Designing a minibinder for the helical face of prefoldin subunit 3

What does a small protein need in order to hold a surface that is greasy in one place and strongly charged in the next? That is the problem posed by this site on prefoldin subunit 3 from Pancrustacea. Aromatic and sulfur-containing side chains lie along a target helix among lysines and arginines, with a small loop beside them. A binder has to cover the greasy part and also answer the positive charge.

The target: MEVVELPKLENDQKSYAGIPEAVFVDDVEKYMKDSGNEDSVERVLKNFDEQHSKYRFMEYSMISRKRRLRQQIPDLTKNLEMIKILRDQSEDQETQFLLSEQVFVKTTMPPTKTVCLWLGANVMLEYPLDEAEELLRQNKKSAEVNLRCLEHDQEFLRDQITTTEVNMARVHNYDVKKRQALKASGEDKS
The starting binder, a 66-residue minibinder: GREELMRYLDRLIEEYPEAKEQLELARKFLKEGDPVMVMFIAENAAENKSELREPIEVAIEILKSL

Structures and outcomes here are all computed, not measured, so whether any of these designs really binds is unknown.

In the starting model, helix 3 of the binder does most of the work. Its Phe40 sits among the target's Ala17, Ile19, Phe57, Met58 and Met62, and its backbone hydrogen-bonds to Ser61. Met37 covers Lys54, Phe57 and Met58, while Ile41 and Asn44 touch Phe57. Glu47 forms a salt bridge with Arg68, and Asp34, in the loop before the helix, forms one with Lys54. This design is our first template, and a variant replaces it only if predicted to bind better.

Does M37P/I41S/N44S, all on helix 3, reduce binding to the target? Yes, the predicted loss is large, and the template stays. Met37, Ile41 and Asn44 all touch Phe57 in the template, but the variant has no reliable placement on the target. Proline tends to disrupt a helix and serine offers little greasy surface, which may be why, though the three edits can't be separated.

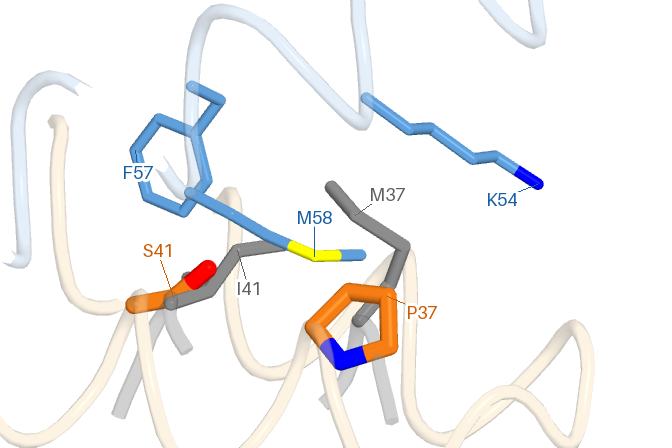
Close-up of M37P and I41S, with the old side chains gray, the new ones orange and the target's Lys54, Phe57 and Met58 blue. Each close-up shows one of several predicted models, with close polar atoms joined by dashes; only those that persist from model to model count as bonds in the text.

Is it true, as a colleague thinks, that the E43Q/E54P variant binds more poorly than the template? No, it is predicted to bind better, and it becomes the template. Glu43, on helix 3, has only marginal contact with Ser61 and Arg65; Gln43 lies against Arg65 and hydrogen-bonds to it. Position 54, on helix 4, has no steady target contact before or after, but neighboring Arg53 now packs against Arg68. A neutral polar side chain evidently can suit Arg65, though the edits were not tested apart.

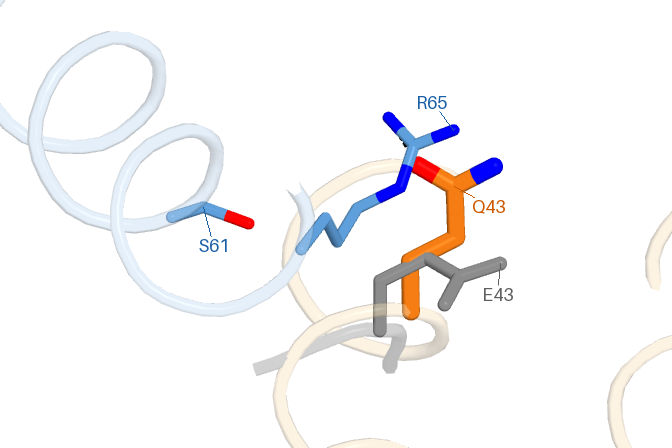
Close-up of E43Q, with the target's Ser61 and Arg65.

Does F40L/E47Y/R53L undermine what the template already does well? Yes, and by a wide margin in the prediction. The template has Phe40 in the greasy pocket, Glu47 paired with Arg68, and Arg53 resting on Arg68 despite their like charges. None of this can be confirmed in the variant, whose pose is uncertain. Losing the negative charge at 47 probably hurts, but the blame may be shared.

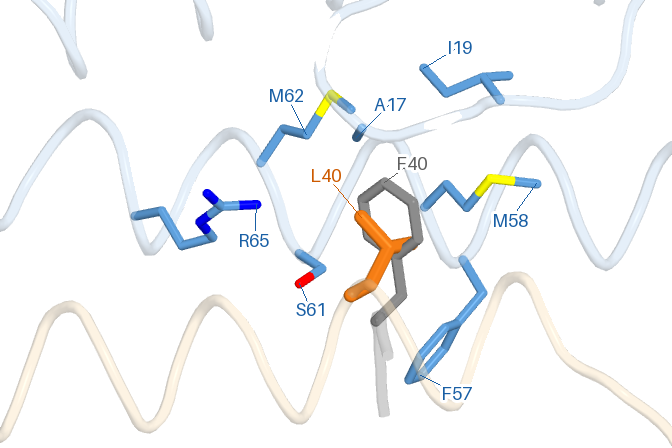
Close-up of F40L, with target residues including Phe57, Met58, Ser61 and Met62.

Describe the binding consequence of F40M/I41L/E47Q. Decline, and a steep one as modelled. Methionine and leucine are still greasy, and glutamine is close to glutamate in size, yet the binder loses its dependable position on the target. Glutamine can't supply the charge that Glu47 offers Arg68, which may be part of the reason.

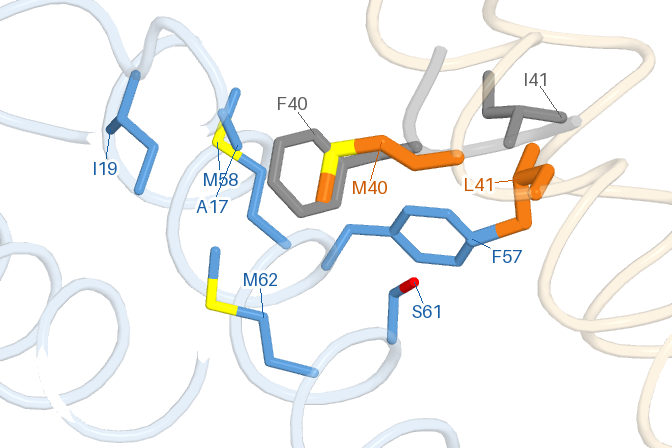
Close-up of F40M and I41L, with target residues including Ala17, Ile19, Phe57 and Met62.

Does D34S/E47Q reduce binding? Yes, the computed drop is again large. In the template, Asp34 pairs with the target's Lys54 and Glu47 with its Arg68. This variant removes both negative charges and leaves the greasy contacts unedited, yet no trustworthy pose comes back. The likely reading is that at least one of the two salt bridges matters, but not which.

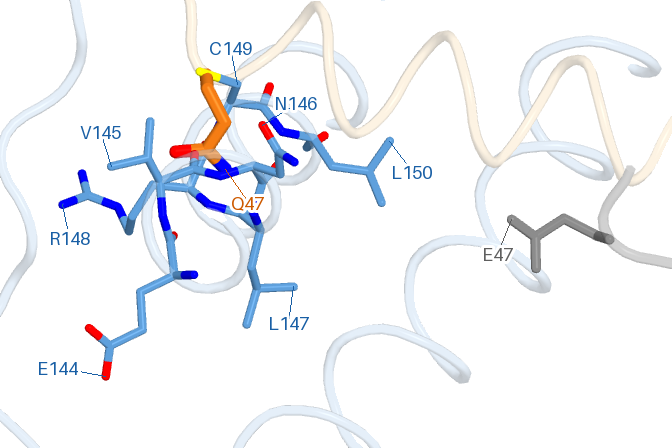
Close-up of E47Q, with the variant laid onto the earlier design's pose and target residues including Glu144, Arg148 and Cys149 drawn.

Now M37Y/N44F, which puts two aromatic rings on helix 3. A colleague expects it to bind more poorly than the template; do you agree? You should, since the prediction is far worse. Met37 lies on Lys54, Phe57 and Met58, and Asn44 on Phe57, but the variant can't be placed with confidence. Rings are bulkier and stiffer than the side chains they replace, so crowding is possible.

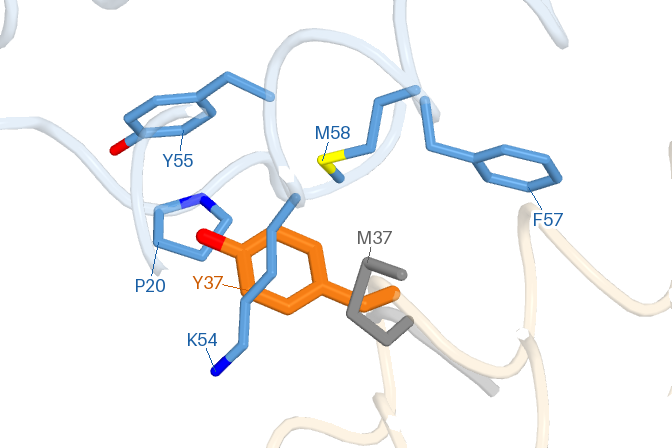
Close-up of M37Y, with target residues including Lys54, Phe57 and Met58.

Does F29Y/F40L undermine the template's strengths? Yes, severely, according to the model. Phe29, on helix 2, touches only Lys54, whereas Phe40 meets five target side chains and holds Ser61 through its backbone. With both changed, the binding pose is no longer clear. Leucine is smaller than phenylalanine and has no ring, so it may fill the pocket less well, although F29Y could contribute.

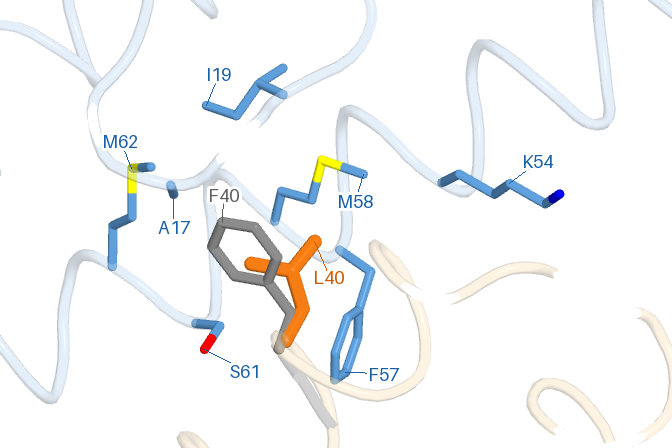
Close-up of F40L, with the variant laid onto the earlier design's pose and target residues including Ile19, Phe57, Met58 and Met62.

A verdict on the binding consequence of M37G/N44D/E47K? Decline, with a large predicted loss. Glycine has no side chain to cover Lys54, Phe57 and Met58, and lysine at 47 brings positive charge to a place where Glu47 had faced Arg68. Repulsion there is a reasonable suspicion, but the variant's own contacts are too uncertain to show it.

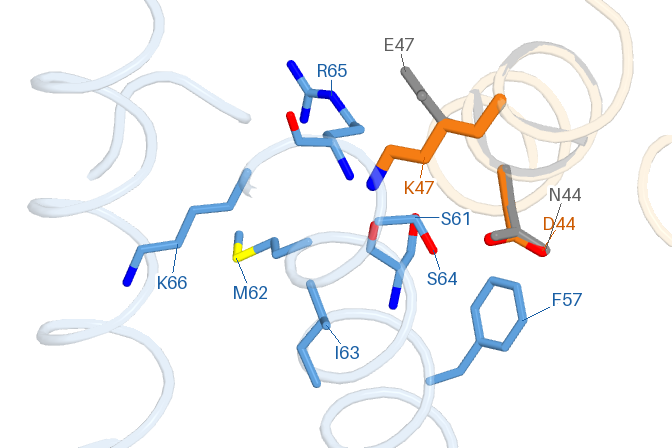
Close-up of N44D and E47K, with the variant laid onto the earlier design's pose and target residues including Phe57, Ser61 and Arg65.

Does M37L/M39I/E47T, again all on helix 3, reduce binding? Yes, by a great deal in the prediction. The changes at 37 and 39 swap one greasy side chain for another; Met39 touches Ala17 in the template. Threonine at 47 is shorter than glutamate and uncharged, so it can't pair with Arg68. That is the plainest chemical loss, though not a proven cause.

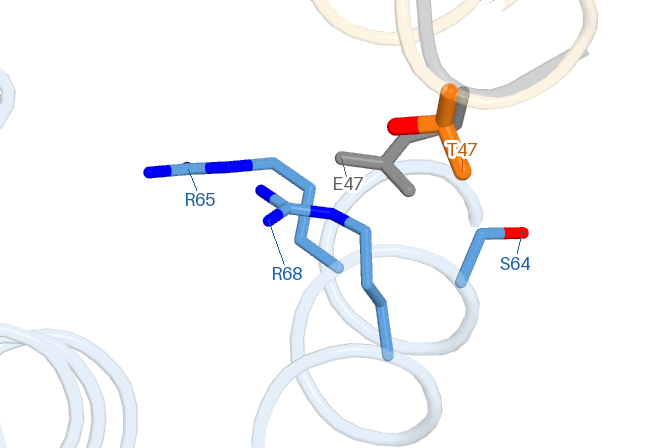
Close-up of E47T, with the variant laid onto the earlier design's pose and the target's Ser64, Arg65 and Arg68.

Would F40M/E47W/R53W bind more poorly than the template, as our colleague supposes? Yes, the colleague is right, and the expected gap is wide. Two tryptophans bring plenty of surface toward Arg68, but neither carries the negative charge of Glu47. Added bulk apparently doesn't make up for what is lost, whether that is the charge, Phe40 or both.

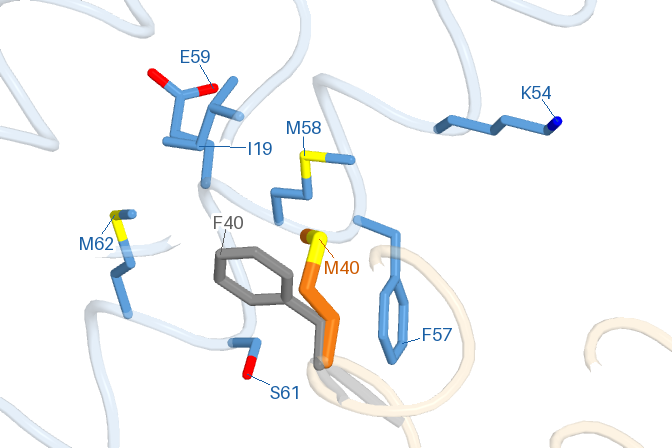
Close-up of F40M, with the variant laid onto the earlier design's pose and target residues including Ile19, Phe57, Met58 and Met62.

Does D34Y/N44P/E47D undermine what the template does well? Yes, heavily, by the model's account. E47D is instructive because it keeps the negative charge on a shorter side chain. Yet D34Y removes the partner of Lys54, and N44P puts a proline within helix 3. The proline alone might be enough to spoil the helix, so this tells us little about aspartate at 47.

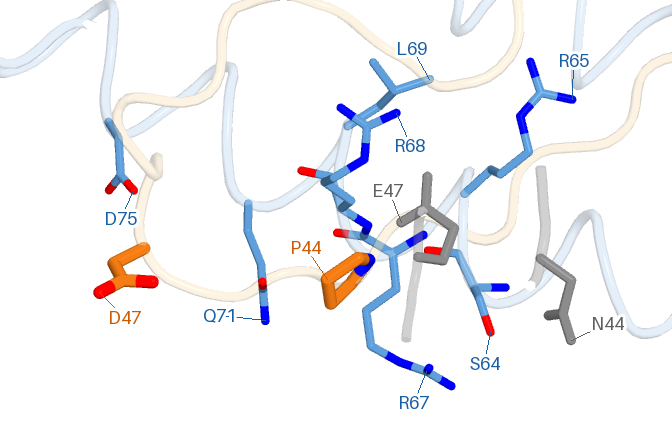
Close-up of N44P and E47D, with the variant laid onto the earlier design's pose and target residues including Ser64, Arg65 and Arg68.

What does E47R/R53H do to binding? Decline, and a large one in the prediction. The template's Glu47 lies against Ser64, Arg65 and Arg68. Arginine there would set positive charge against positive charge, the likeliest reason that the variant finds no secure pose. Swapping out Arg53, itself a like charge near Arg68, does not rescue it.

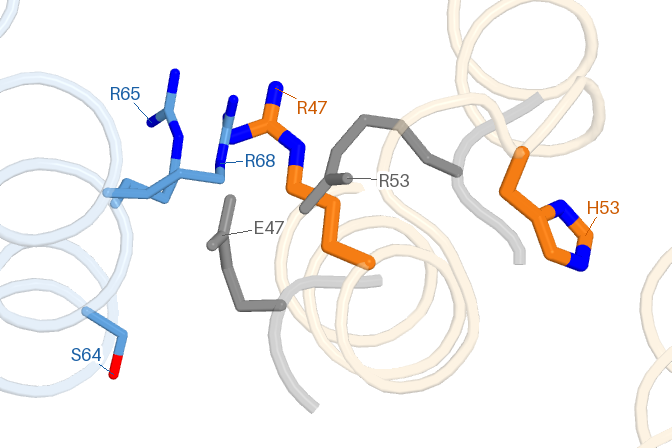
Close-up of E47R and R53H, with the variant laid onto the earlier design's pose and the target's Ser64, Arg65 and Arg68.

Does M37L/N44F/E47N reduce binding? Yes, with another large modelled loss. Asparagine is polar but neutral and shorter than glutamate, so the salt bridge to Arg68 can't form. Phe44 might have been expected to enjoy the target's Phe57, but no firm pose shows it doing so, and the three edits can't be told apart.

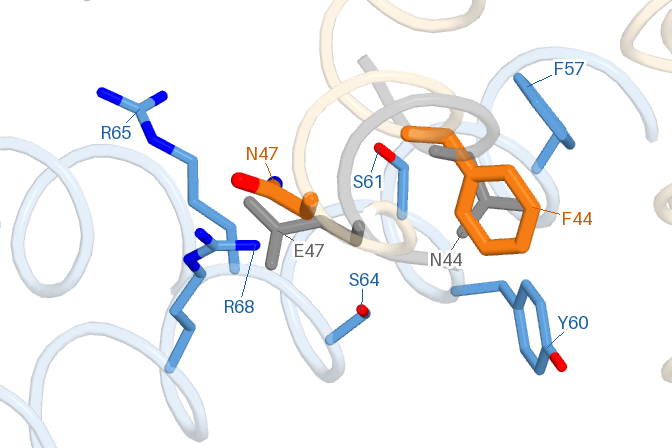
Close-up of N44F and E47N, with target residues including Phe57, Tyr60, Arg65 and Arg68.

And N44M/L66Q: is the colleague correct that it binds more poorly than the template? No, the prediction is better, and this variant becomes the template. Asn44 touches only Phe57; Met44 reaches Phe57, Tyr60, Ser61 and Ser64. Phe40 also comes to rest on Ser61. A longer, greasier, flexible side chain plausibly suits this patch. Residue 66, at the chain's end, has no steady target contact either way.

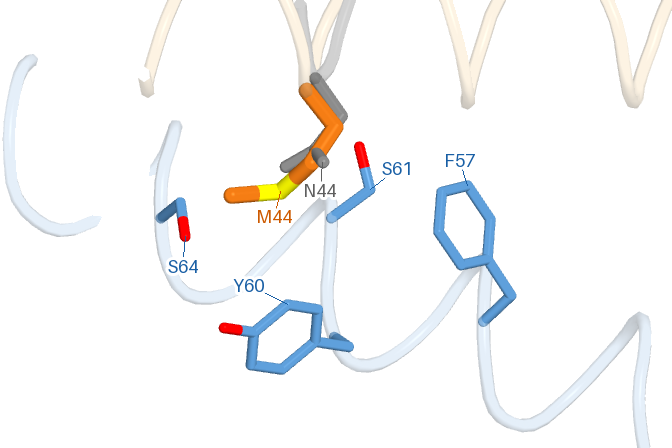
Close-up of N44M, with the target's Phe57, Tyr60, Ser61 and Ser64.

Does D34L/F40H/E47K undermine the template? Yes, badly, as computed. Both negative charges disappear, one of them replaced by a positive one, and the greasy Phe40 gives way to histidine, which is aromatic but more polar. The loss of charge pairing with Lys54 and Arg68 is a sensible explanation, though F40H may matter as much.

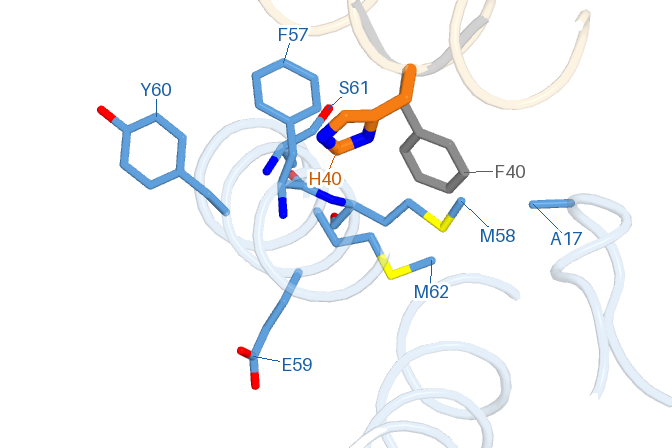
Close-up of F40H, with the variant laid onto the earlier design's pose and target residues including Ala17, Phe57, Met58 and Met62.

Describe the consequence of F40L/E47M/R53Y. Decline, again large in the prediction. Methionine at 47 has useful length but no charge for Arg68, and leucine at 40 is smaller than the phenylalanine it replaces. Either could loosen the interface; the contacts can't say which, since the variant's position is unresolved.

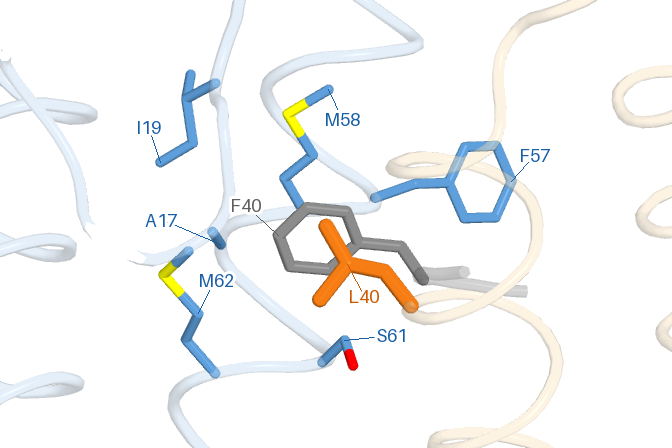
Close-up of F40L, with target residues including Ala17, Ile19, Phe57 and Ser61.

Does G1S/Q22F/I41A reduce binding? No, it is predicted to increase it, and the variant becomes the template. Gln22, on helix 2, has no steady target contact, but Phe22 packs against Phe57. Ala41 keeps Ile41's contact with Phe57, and Leu25 gains one. Phe29 lets go of Lys54. The added greasy contact around Phe57 probably outweighs that loss. Residue 1 stays clear of the target, and the edits' shares are unknown.

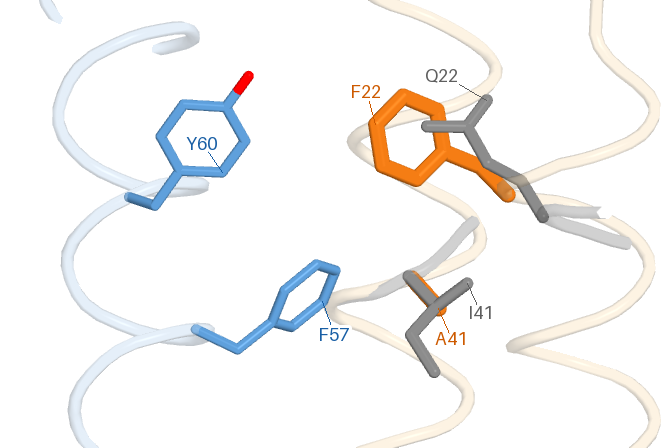
Close-up of Q22F and I41A, with the target's Phe57 and Tyr60.

Does A46G/N48K/A59G bind more poorly than the template, as the colleague believes? No, binding is predicted to be about the same, so the template is kept. None of the three positions has a steady target contact before or after, which fits the small effect. Glu51 does pick up a contact with the target's Ala121, with no clear benefit.

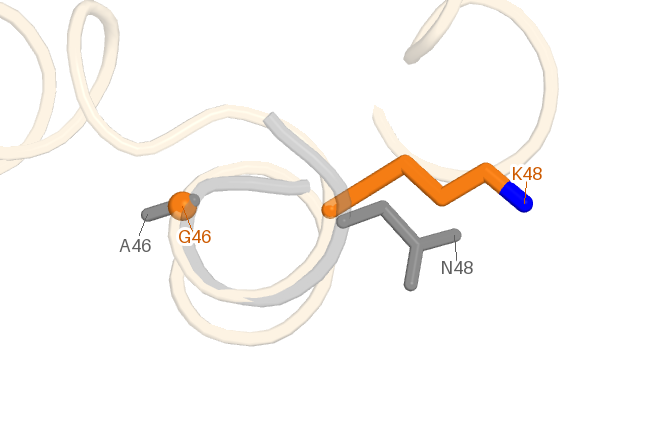
Close-up of A46G and N48K, where no target residue is close enough to be drawn.

The best design overall is therefore the G1S/Q22F/I41A variant, which also carries E43Q/E54P and N44M/L66Q. It is predicted to bind far better than the starting binder.

Its sequence: SREELMRYLDRLIEEYPEAKEFLELARKFLKEGDPVMVMFAAQMAAENKSELRPPIEVAIEILKSQ

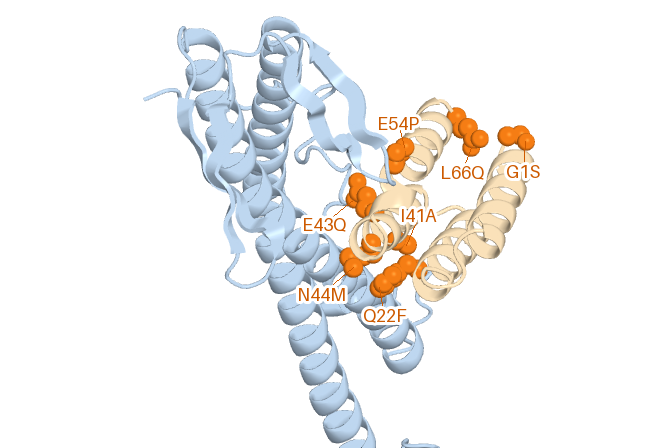
The whole complex, with the target pale blue, the binder pale orange and the side chains that differ from the start shown as orange spheres.

What, then, does this target want from a binder? The predictions favor a greasy center on helix 3, flanked by negative charge. Phe40 is best kept: leucine, methionine and histidine all came with large losses, though always alongside other edits. Met37 deserves the same caution, since proline, tyrosine, glycine and leucine fared no better in combination. Around the target's Phe57, the predictions favor methionine at 44, alanine at 41 and phenylalanine at 22, each seen only in company.

For charge, they favor keeping Asp34 opposite Lys54 and Glu47 opposite Arg68. Every variant that changed either one did far worse, whether the replacement at 47 was neutral, positive or the shorter aspartate, but neither position was ever tested alone. Negative charge is not wanted everywhere, however: beside Arg65, glutamine at 43 came with a gain. Arg53 is also safer left alone, despite its like charge near Arg68. What to avoid, then, is proline within helix 3, positive charge facing the arginines, and the assumption that a bigger or greasier side chain always helps.